# Swapping nanobody residues against a Flavobacterium four helix bundle protein

The target is a four helix bundle protein from Flavobacterium, and the sequence used may be one domain of it.

Target sequence: MKITLKINADSISAVNKLTHQIVYNSSPDKEVKLVQSICFDLAKKFQKAHQNSIENNNLFNSSKKQTINLKYHEAYALEKMIMLLIQSVNDDLARNSLNKIKDFINQKIA

Starting nanobody (VHH), numbered sequentially along the chain: QVQLVESGGGSVQAGGSLRLSCAASGSDLSGAVMGWYRQAPGKQRELVAAISGYGITQYADFVKGRFTISRDNAKNTVYLQMNSLKPEDTAVYYCKALENGPLDSDYDYEYWGQGTQVTVSS

A model of the two together, with the target as the first chain:
């Protein structure tokens, strides 16, 4: 099962920050540990997408959407990561983007 | 429908300042990339400055610290403060916005204003 996201540089940056944050969190919860283990690979995917967005020569070009393909377990982990960390996101635009991604994934994998 | 309306252009002497405004209507563009291009007669339209929804700014090399882009999301407006103007800055200045489409779509929406003339005399 493949879930496809078409997201801009700002959304990629918001996800990339969370994937780096989740991999350093300590938790005794088995579900959180499962999410963290998947997020190590997910972080590489979003780090690459983030790097692509900052290597462009024009903000208008770099803000066009990129395609991010997720396997089922990656989409599950991304949704759970957003749910776990959304309260730590202070920027309203970032929070809105992350909630849209969470809701989109939930609809696709439910 | 989204509309972009520029204002604040005009004529100034070299070394002077102008402040351009671009007011957007028809959609909340607070998450959009917004910015300014310019076109002198017989030349291609070129990027001057841009600002992302998160406030990341970019300037063309010829700006060299003379211009500052900013946005006021409550007014759905982007500004270009132009200082130390030179005759080579004479051009029509166009506002641009890029609004992203849905998460399952490849489409993004580009919008352009009608332009405002900036003329800098020696």
């Amino acid at each position: 099962m493949k879930i496809t996201l078409k997201i801009n540089a700002d959304s990629i940056s918001a996800v990339n920050k969370l994937t780096h944050q989740i991999v350093y969190n300590s938790s005794p919860d088995k579900e959180v540990k499962l999410v963290q283990s998947i997020c190590f690979d997910l972080a590489k995917k979003f780090q690459k997408a983030h790097q692509n967005s900052i290597e462009n020569n024009n903000l208008f070009n770099s803000s066009k959407k990129q395609t991010i393909n997720l396997k089922y377990h990656e989409a599950y982990a991304l949704e759970k990561m957003i749910m776990l960390l959304i309260q730590s996101v202070n920027d309203d635009l970032a929070r809105n983007s992350l909630n849209k991604i969470k809701d989109f994934i939930n609809q696709k994998i439910a | 429908q989204v509309q972009l309306v520029e204002s604040g252009g005009g004529s100034v002497q070299a070394g002077g300042s102008l402040r351009l405004s671009c007011a957007a209507s028809g959609s909340d563009l607070s998450g959009a990339v917004m910015g300014w291009y310019r076109q002198a007669p017989g030349k291609q339209r070129e990027l001057v400055a841009a600002i992302s929804g998160y406030g990341i700014t970019q300037y063309a090399d010829f700006v060299k610290g003379r211009f500052t882009i900013s946005r006021d999301n409550a007014k759905n407006t982007v500004y270009l403060q132009m200082n130390s103007l030179k005759p080579e800055d004479t051009a029509v200045y166009y506002c641009k916005a890029l609004e992203n489409g849905p998460l399952d779509s490849d489409y993004d929406y580009e919008y352009w204003g009608q332009g405002t003339q900036v003329t800098v005399s020696s």

The site on the target includes a hydrophobic patch at Leu59 and Phe60, a basic region around Lys6, Lys64 and Lys65, a helical surface at Ile101 and Phe104, and an area around Asp10 and Leu93. The nanobody surrounds the hydrophobic patch with framework and CDR residues, while CDR3 extends across the lysines. All structures and outcomes here come from computation, and none from experiment.

## Gly53 to Leu, Gly101 to Ser, Asp104 to Thr

The mutant combining Gly53 to Leu, Gly101 to Ser and Asp104 to Thr is far less likely to bind, by the model. In the starting design, Gly53 grazes target Asp10 and Leu93, the Gly101 backbone hydrogen-bonds to target Lys65, and Asp104 rests on target Phe104. The mutant cannot be placed reliably. Replacing glycines may strain the loops, but no single swap can be blamed. The starting design remains the running best.

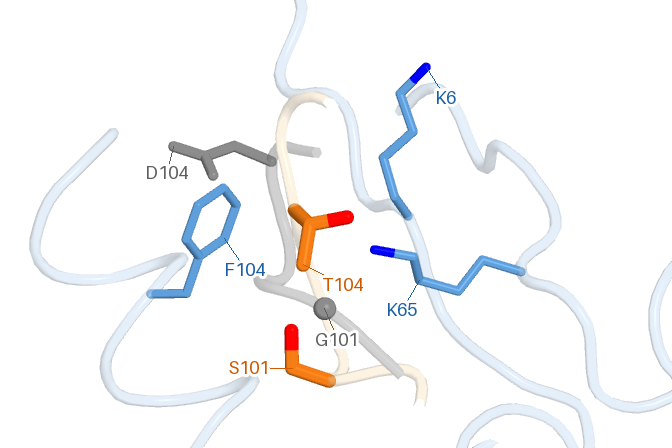
Asp104 to Thr and Gly101 to Ser are overlaid on the earlier pose, with old side chains gray, new ones orange, and target Lys6, Lys65 and Phe104 blue. These views use one predicted model apiece and draw its polar contacts as dashes; the description keeps to bonds found in a majority of the models.

## Val33 to Ile, Ser105 to Thr, Tyr107 to Asp

Swapping Val33 to Ile, Ser105 to Thr and Tyr107 to Asp leaves predicted affinity about the same. Ile33 meets target Leu59, Phe60 and Ser63 as valine does. Positions 105 and 107 hold target Lys65 through their backbones, which may explain their tolerance. Binder Asp104 gains a salt bridge to target Lys108, while binder Tyr37 and Asn100 lose hydrogen bonds. The swaps are not kept.

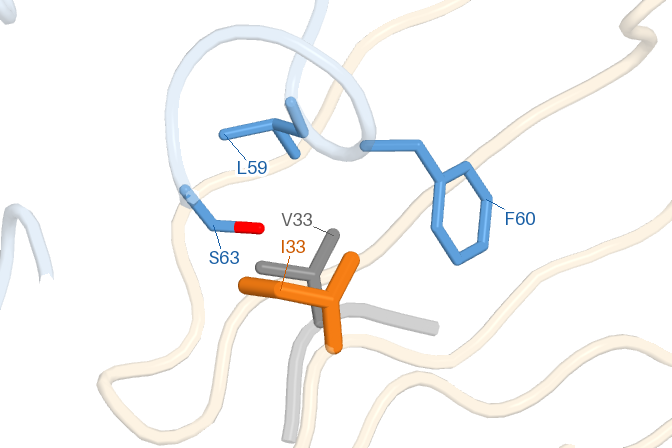
Val33 to Ile is shown with target Leu59, Phe60 and Ser63.

## Ser52 to Asn, Gly53 to Pro, Tyr107 to Glu

With Ser52 to Asn, Gly53 to Pro and Tyr107 to Glu, the nanobody is predicted to bind more tightly. Positions 52 and 53 still only skim the target near Asp10, and 107 keeps its backbone bond to target Lys65. Elsewhere, binder Asp104 pairs with target Lys108 and binder Tyr54 reaches target Asp91, though some hydrogen bonds disappear. Proline may stiffen CDR2 and glutamate may suit the nearby lysines, but neither effect is isolated. This mutant becomes the running best.

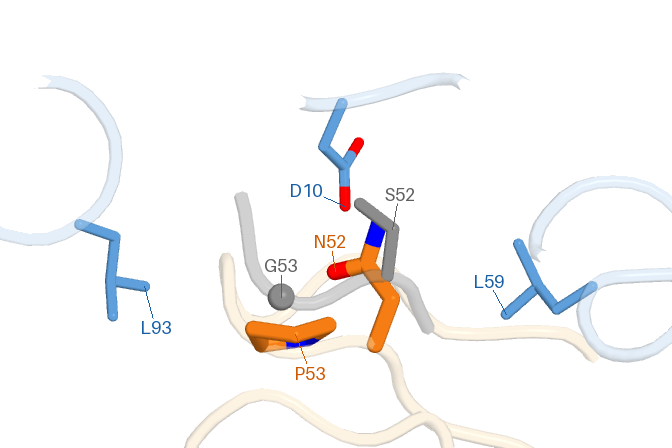
Gly53 to Pro and Ser52 to Asn appear beside target Asp10, Leu59 and Leu93.

## Val33 to Tyr

Val33 to Tyr, in CDR1, is expected to reduce affinity and is dropped. Tyrosine keeps valine's contacts with target Leu59, Phe60 and Ser63 and adds a hydrogen bond to target Asp10. The contacts do not explain the loss, though the ring may be too bulky here.

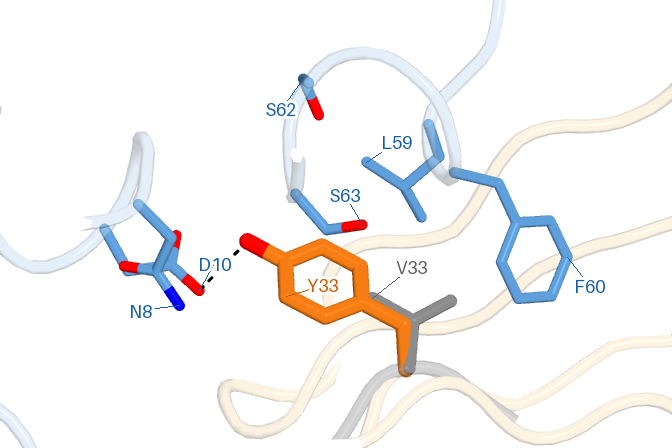
Val33 to Tyr is drawn with target Asp10, Leu59, Phe60 and Ser63.

## Asp106 to Leu

The CDR3 mutant Asp106 to Leu is predicted to bind more weakly. Aspartate forms a salt bridge with target Lys6, whereas leucine only lies against Lys6 and Lys65. Binder contacts with target Ser63 also fall away. Charge pairing seems more useful here than hydrophobic surface, and Asp106 stays.

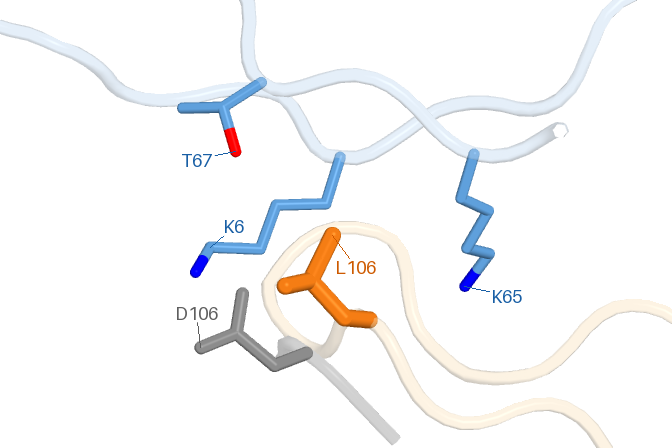
Target Lys6, Lys65 and Thr67 are shown around Asp106 to Leu.

## Gln58 to Leu

Swapping Gln58 to Leu in CDR2 makes binding less likely, by the model. Both side chains touch target Asn58 and Leu59, but only glutamine hydrogen-bonds to the target backbone at Asn57 and Leu59. Contacts with target Ser63 are lost too. The amide probably anchors this edge of the patch, and it is retained.

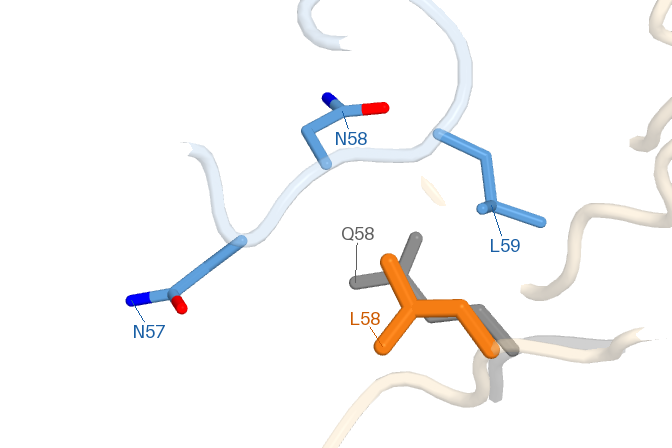
Gln58 to Leu appears with target Asn57, Asn58 and Leu59.

## Leu98 to Ile, Leu103 to Asn, Asp108 to Phe

Together, Leu98 to Ile, Leu103 to Asn and Asp108 to Phe make the nanobody much less likely to bind, by the model. In the running best, Leu98 covers target Phe60 and Ser63, Leu103 nestles against target Lys100, Ile101 and Phe104, and Asp108 pairs with target Lys65. The mutant yields no trustworthy arrangement and is discarded. Removing both hydrophobic packing and a charge pair from CDR3 is a plausible cause, with each swap's share unknown.

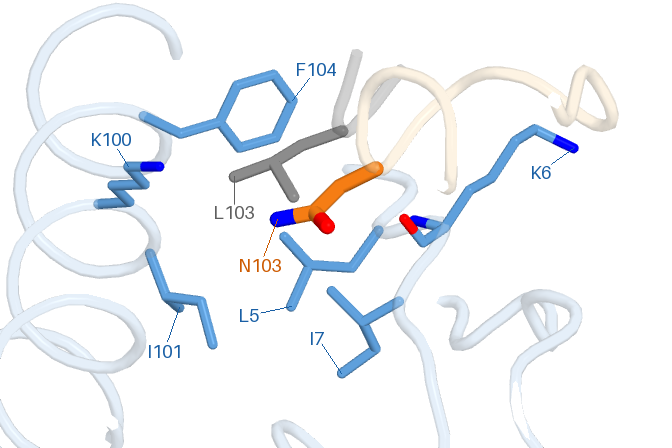
Leu103 to Asn is superimposed on the earlier pose near target Lys6, Ile101 and Phe104.

## Asp104 to Asn

Asp104 to Asn, in CDR3, is expected to reduce affinity sharply. Asparagine stays against target Phe104 and adds hydrogen bonds to the target backbone at Thr4 and Lys6, but loses the salt bridge to target Lys108. Since the side chains are similar in size, the negative charge probably matters, although that particular bridge is not present in every model with aspartate. Asp104 stays.

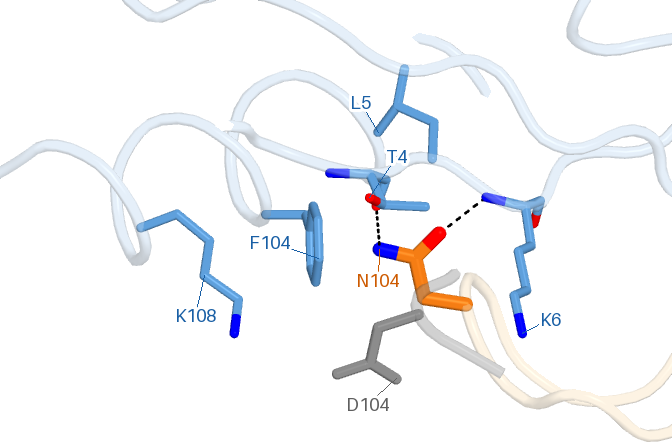
Asp104 to Asn is shown among target Thr4, Lys6, Phe104 and Lys108.

## Leu103 to Met

Leu103 to Met, in CDR3, is expected to enhance affinity. Methionine preserves the backbone-to-backbone hydrogen bond with target Lys6 and the packing against target Lys100, Ile101 and Phe104, and it also reaches target Ile7. Its longer, flexible side chain appears to fill the space between strand and helix more fully. The swap joins the running best.

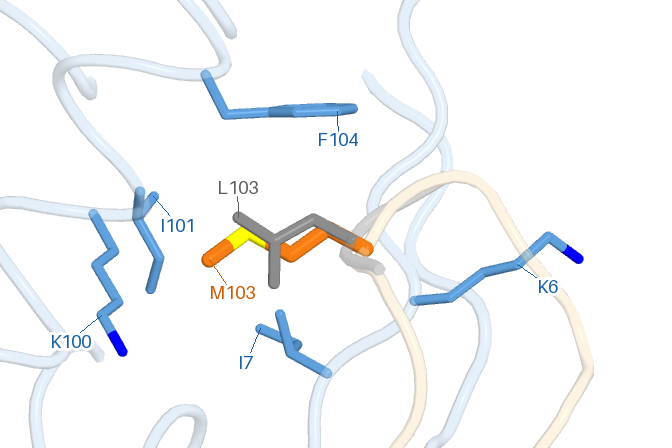
Leu103 to Met is drawn with target Lys6, Ile7, Lys100, Ile101 and Phe104.

## Tyr54 to His

The CDR2 mutant Tyr54 to His is predicted to bind about as tightly as the running best. Tyrosine touches target Asp10, Asp91 and Leu93 and hydrogen-bonds to the backbone of target Ala94. The smaller histidine keeps only the Asp10 and Leu93 contacts, suggesting that tyrosine's others add little. The swap is not adopted.

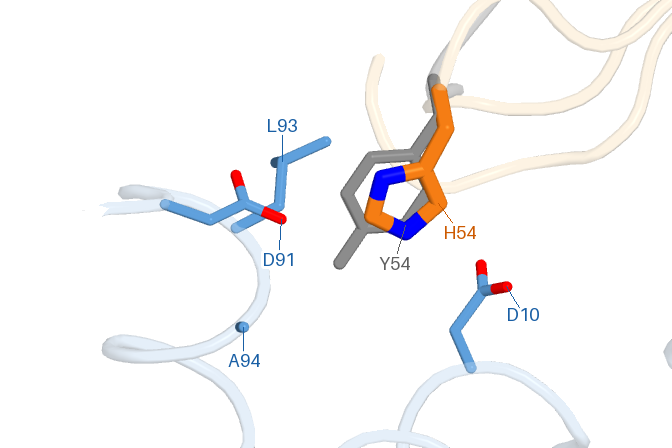
Tyr54 to His appears beside target Asp10, Asp91, Leu93 and Ala94.

## Val33 to Ile

With Val33 to Ile alone, the nanobody is predicted to bind more weakly. Either residue meets target Leu59, Phe60 and Ser63. Binder Tyr54 loses its bond to target Ala94, but the histidine mutant lacks that bond at no clear cost, so the cause is uncertain. The earlier neutral mutant containing Ile33 has other swaps and a different background. Valine stays.

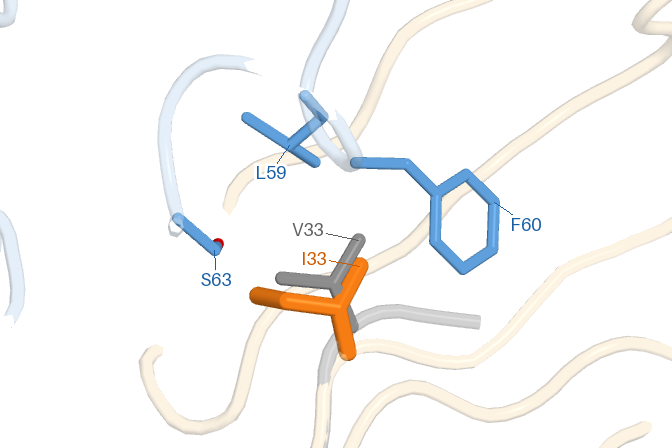
Target Leu59, Phe60 and Ser63 are drawn beside Val33 to Ile.

## Ala50 to Ser

By the model, Ala50 to Ser in CDR2 makes binding less likely. Serine keeps alanine's contacts with target Leu59 and Phe60 and adds a hydrogen bond to the Leu59 backbone. However, the nanobody shifts, and its Val33 and Tyr37 leave target Phe60 as its Gln58 moves onto that ring. The new contacts apparently fail to repay the disturbed packing, and Ala50 is retained.

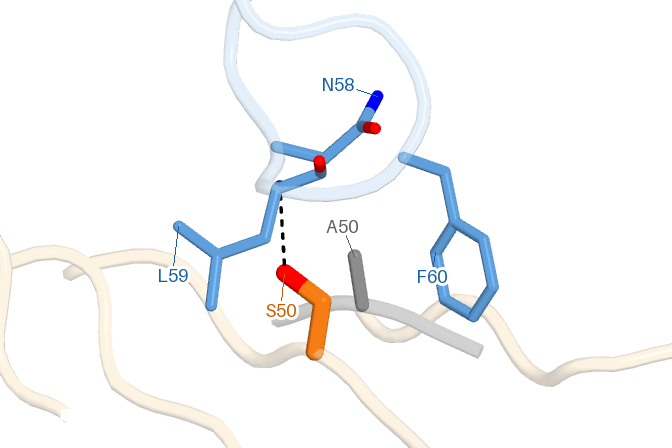
Ala50 to Ser is shown with target Asn58, Leu59 and Phe60.

## Lys96 to Thr

Lys96 to Thr, at the base of CDR3, has little effect on predicted affinity. Both residues lean on target Phe60, so this contact seems to need neither lysine's charge nor its length. The running best is unchanged.

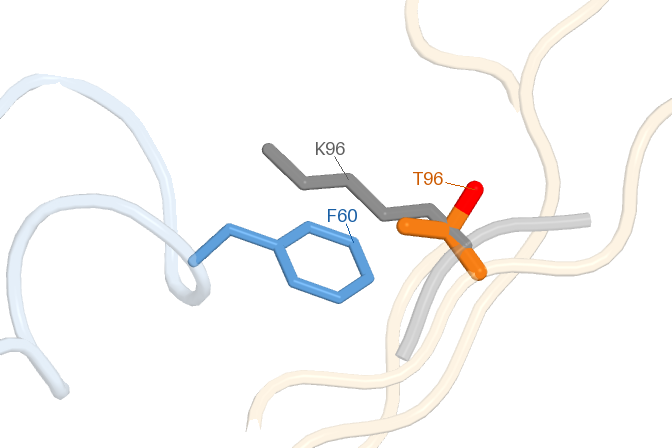
Lys96 to Thr appears next to target Phe60.

## Asn52 to Leu, Pro53 to Ala, Asp108 to Glu

The mutant carrying Asn52 to Leu, Pro53 to Ala and Asp108 to Glu is predicted to bind far more weakly. In place of glancing contacts, Leu52 settles on target Leu59 and the Ala53 backbone bonds to target Asp10. Glu108 lies against target Lys64, giving up aspartate's salt bridge and hydrogen bond with target Lys65, while binder Leu98 and Asn100 also lose contacts. The longer acid may unsettle CDR3, but the CDR2 swaps could contribute as well. None is kept.

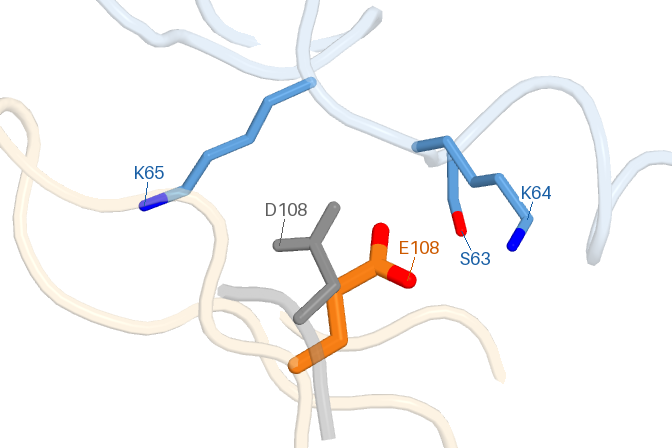
Asp108 to Glu is drawn with target Ser63, Lys64 and Lys65.

## Tyr54 to Arg

With Tyr54 to Arg, the nanobody is predicted to bind more tightly. Tyrosine merely touches target Asp10 and Asp91, whereas arginine forms salt bridges with them and still lies along target Leu93. The bond to target Ala94 is lost. Since mostly neutral histidine brings no gain, a positive charge with long reach is the likely benefit. This mutant becomes the running best.

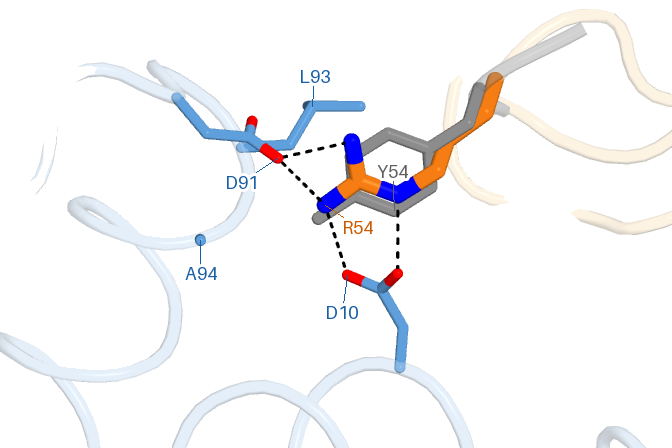
Tyr54 to Arg is shown among target Asp10, Asp91, Leu93 and Ala94.

## Val33 to Asn, Gly35 to Gln, Asp106 to Ser

Combining Val33 to Asn, Gly35 to Gln and Asp106 to Ser is expected to reduce affinity greatly. Asn33 loses valine's hold on target Leu59 and Phe60. Gln35 adds a bond to the target backbone at Leu59, while binder Tyr37 leaves target Phe60. Ser106 trades the salt bridge with target Lys6 for a hydrogen bond. Both packing and charge pairing seem to suffer, in unknown proportion, and the mutant is dropped.

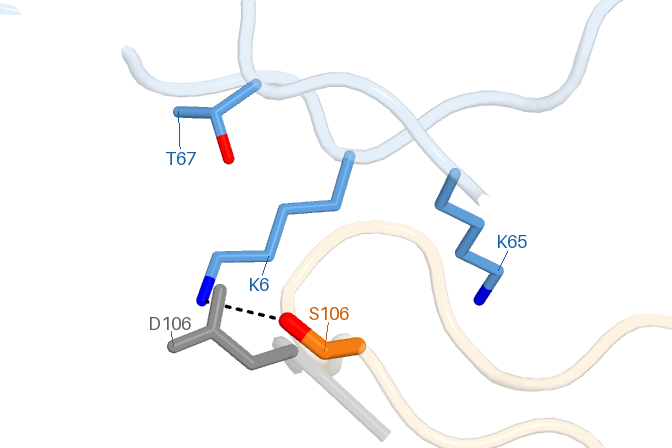
Asp106 to Ser appears with target Lys6, Lys65 and Thr67.

## Gly35 to Lys

The CDR1 mutant Gly35 to Lys is far less likely to bind, by the model. Glycine hardly contacts target Phe60, while lysine hydrogen-bonds to the target backbone at Leu59, Phe60 and Asn61. Yet binder Val33 and Tyr37 both lose the Phe60 ring, as in the mutant containing Gln35. Glycine probably leaves room that the ring needs, and it stays.

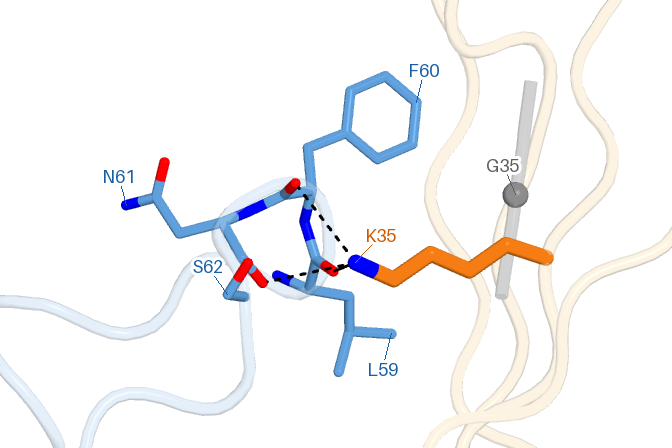
Gly35 to Lys is drawn beside target Leu59, Phe60, Asn61 and Ser62.

## Ser105 to Thr

Ser105 to Thr, in CDR3, is expected to leave affinity essentially unchanged. Threonine keeps the backbone hydrogen bond to target Lys65 and adds another through its side chain. That bond may simply replace one with water. The swap is not carried forward.

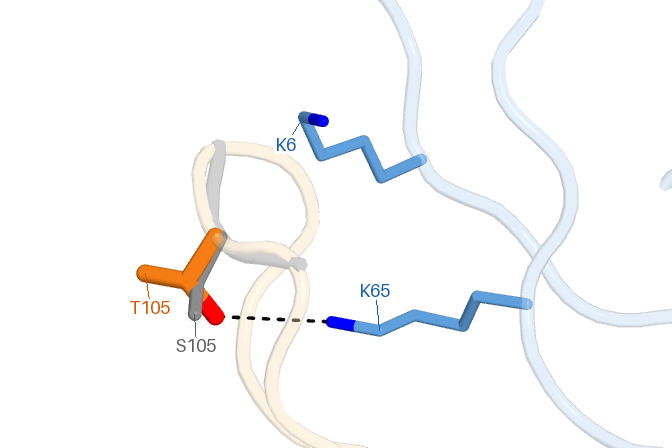
Ser105 to Thr is shown with target Lys6 and Lys65.

## The overall best design

The overall best carries Ser52 to Asn, Gly53 to Pro, Tyr54 to Arg, Leu103 to Met and Tyr107 to Glu. It is predicted to bind far more tightly than the starting design, with moderate confidence in the modelled interface.

Final sequence: QVQLVESGGGSVQAGGSLRLSCAASGSDLSGAVMGWYRQAPGKQRELVAAINPRGITQYADFVKGRFTISRDNAKNTVYLQMNSLKPEDTAVYYCKALENGPMDSDEDYEYWGQGTQVTVSS

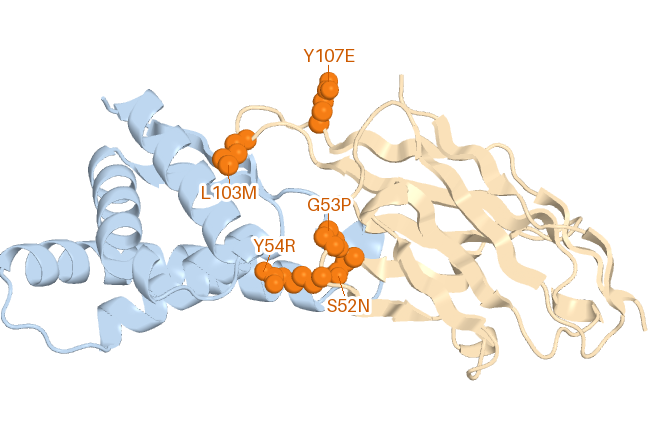
The whole final complex shows the target in pale blue and the binder in pale orange, with side chains that differ from the start as orange spheres.

## What this target wants from a binder

Around target Leu59 and Phe60, the predictions favor a snug, largely hydrophobic cradle formed by binder Val33, Tyr37, Leu47, Ala50 and Leu98. Binder Gly35 appears to supply room, and Gln58 supplies an amide for the target backbone.

Elsewhere they favor matching charge and shape: arginine at binder position 54 for target Asp10 and Asp91, aspartates at binder 104 and 106 near the target's lysines, and methionine at binder 103 between target Ile7 and the neighboring helix. Binder Asn52, Pro53, Glu107 and Asp108 are supported only by combined swaps, while positions 96 and 105 tolerate threonine.

The predictions disfavor enlarging binder residues 33 or 35, neutralizing the aspartates at 104 or 106, and putting serine at 50 or leucine at 58. Above all, they favor preserving packing and charge pairs over adding hydrogen bonds at their expense.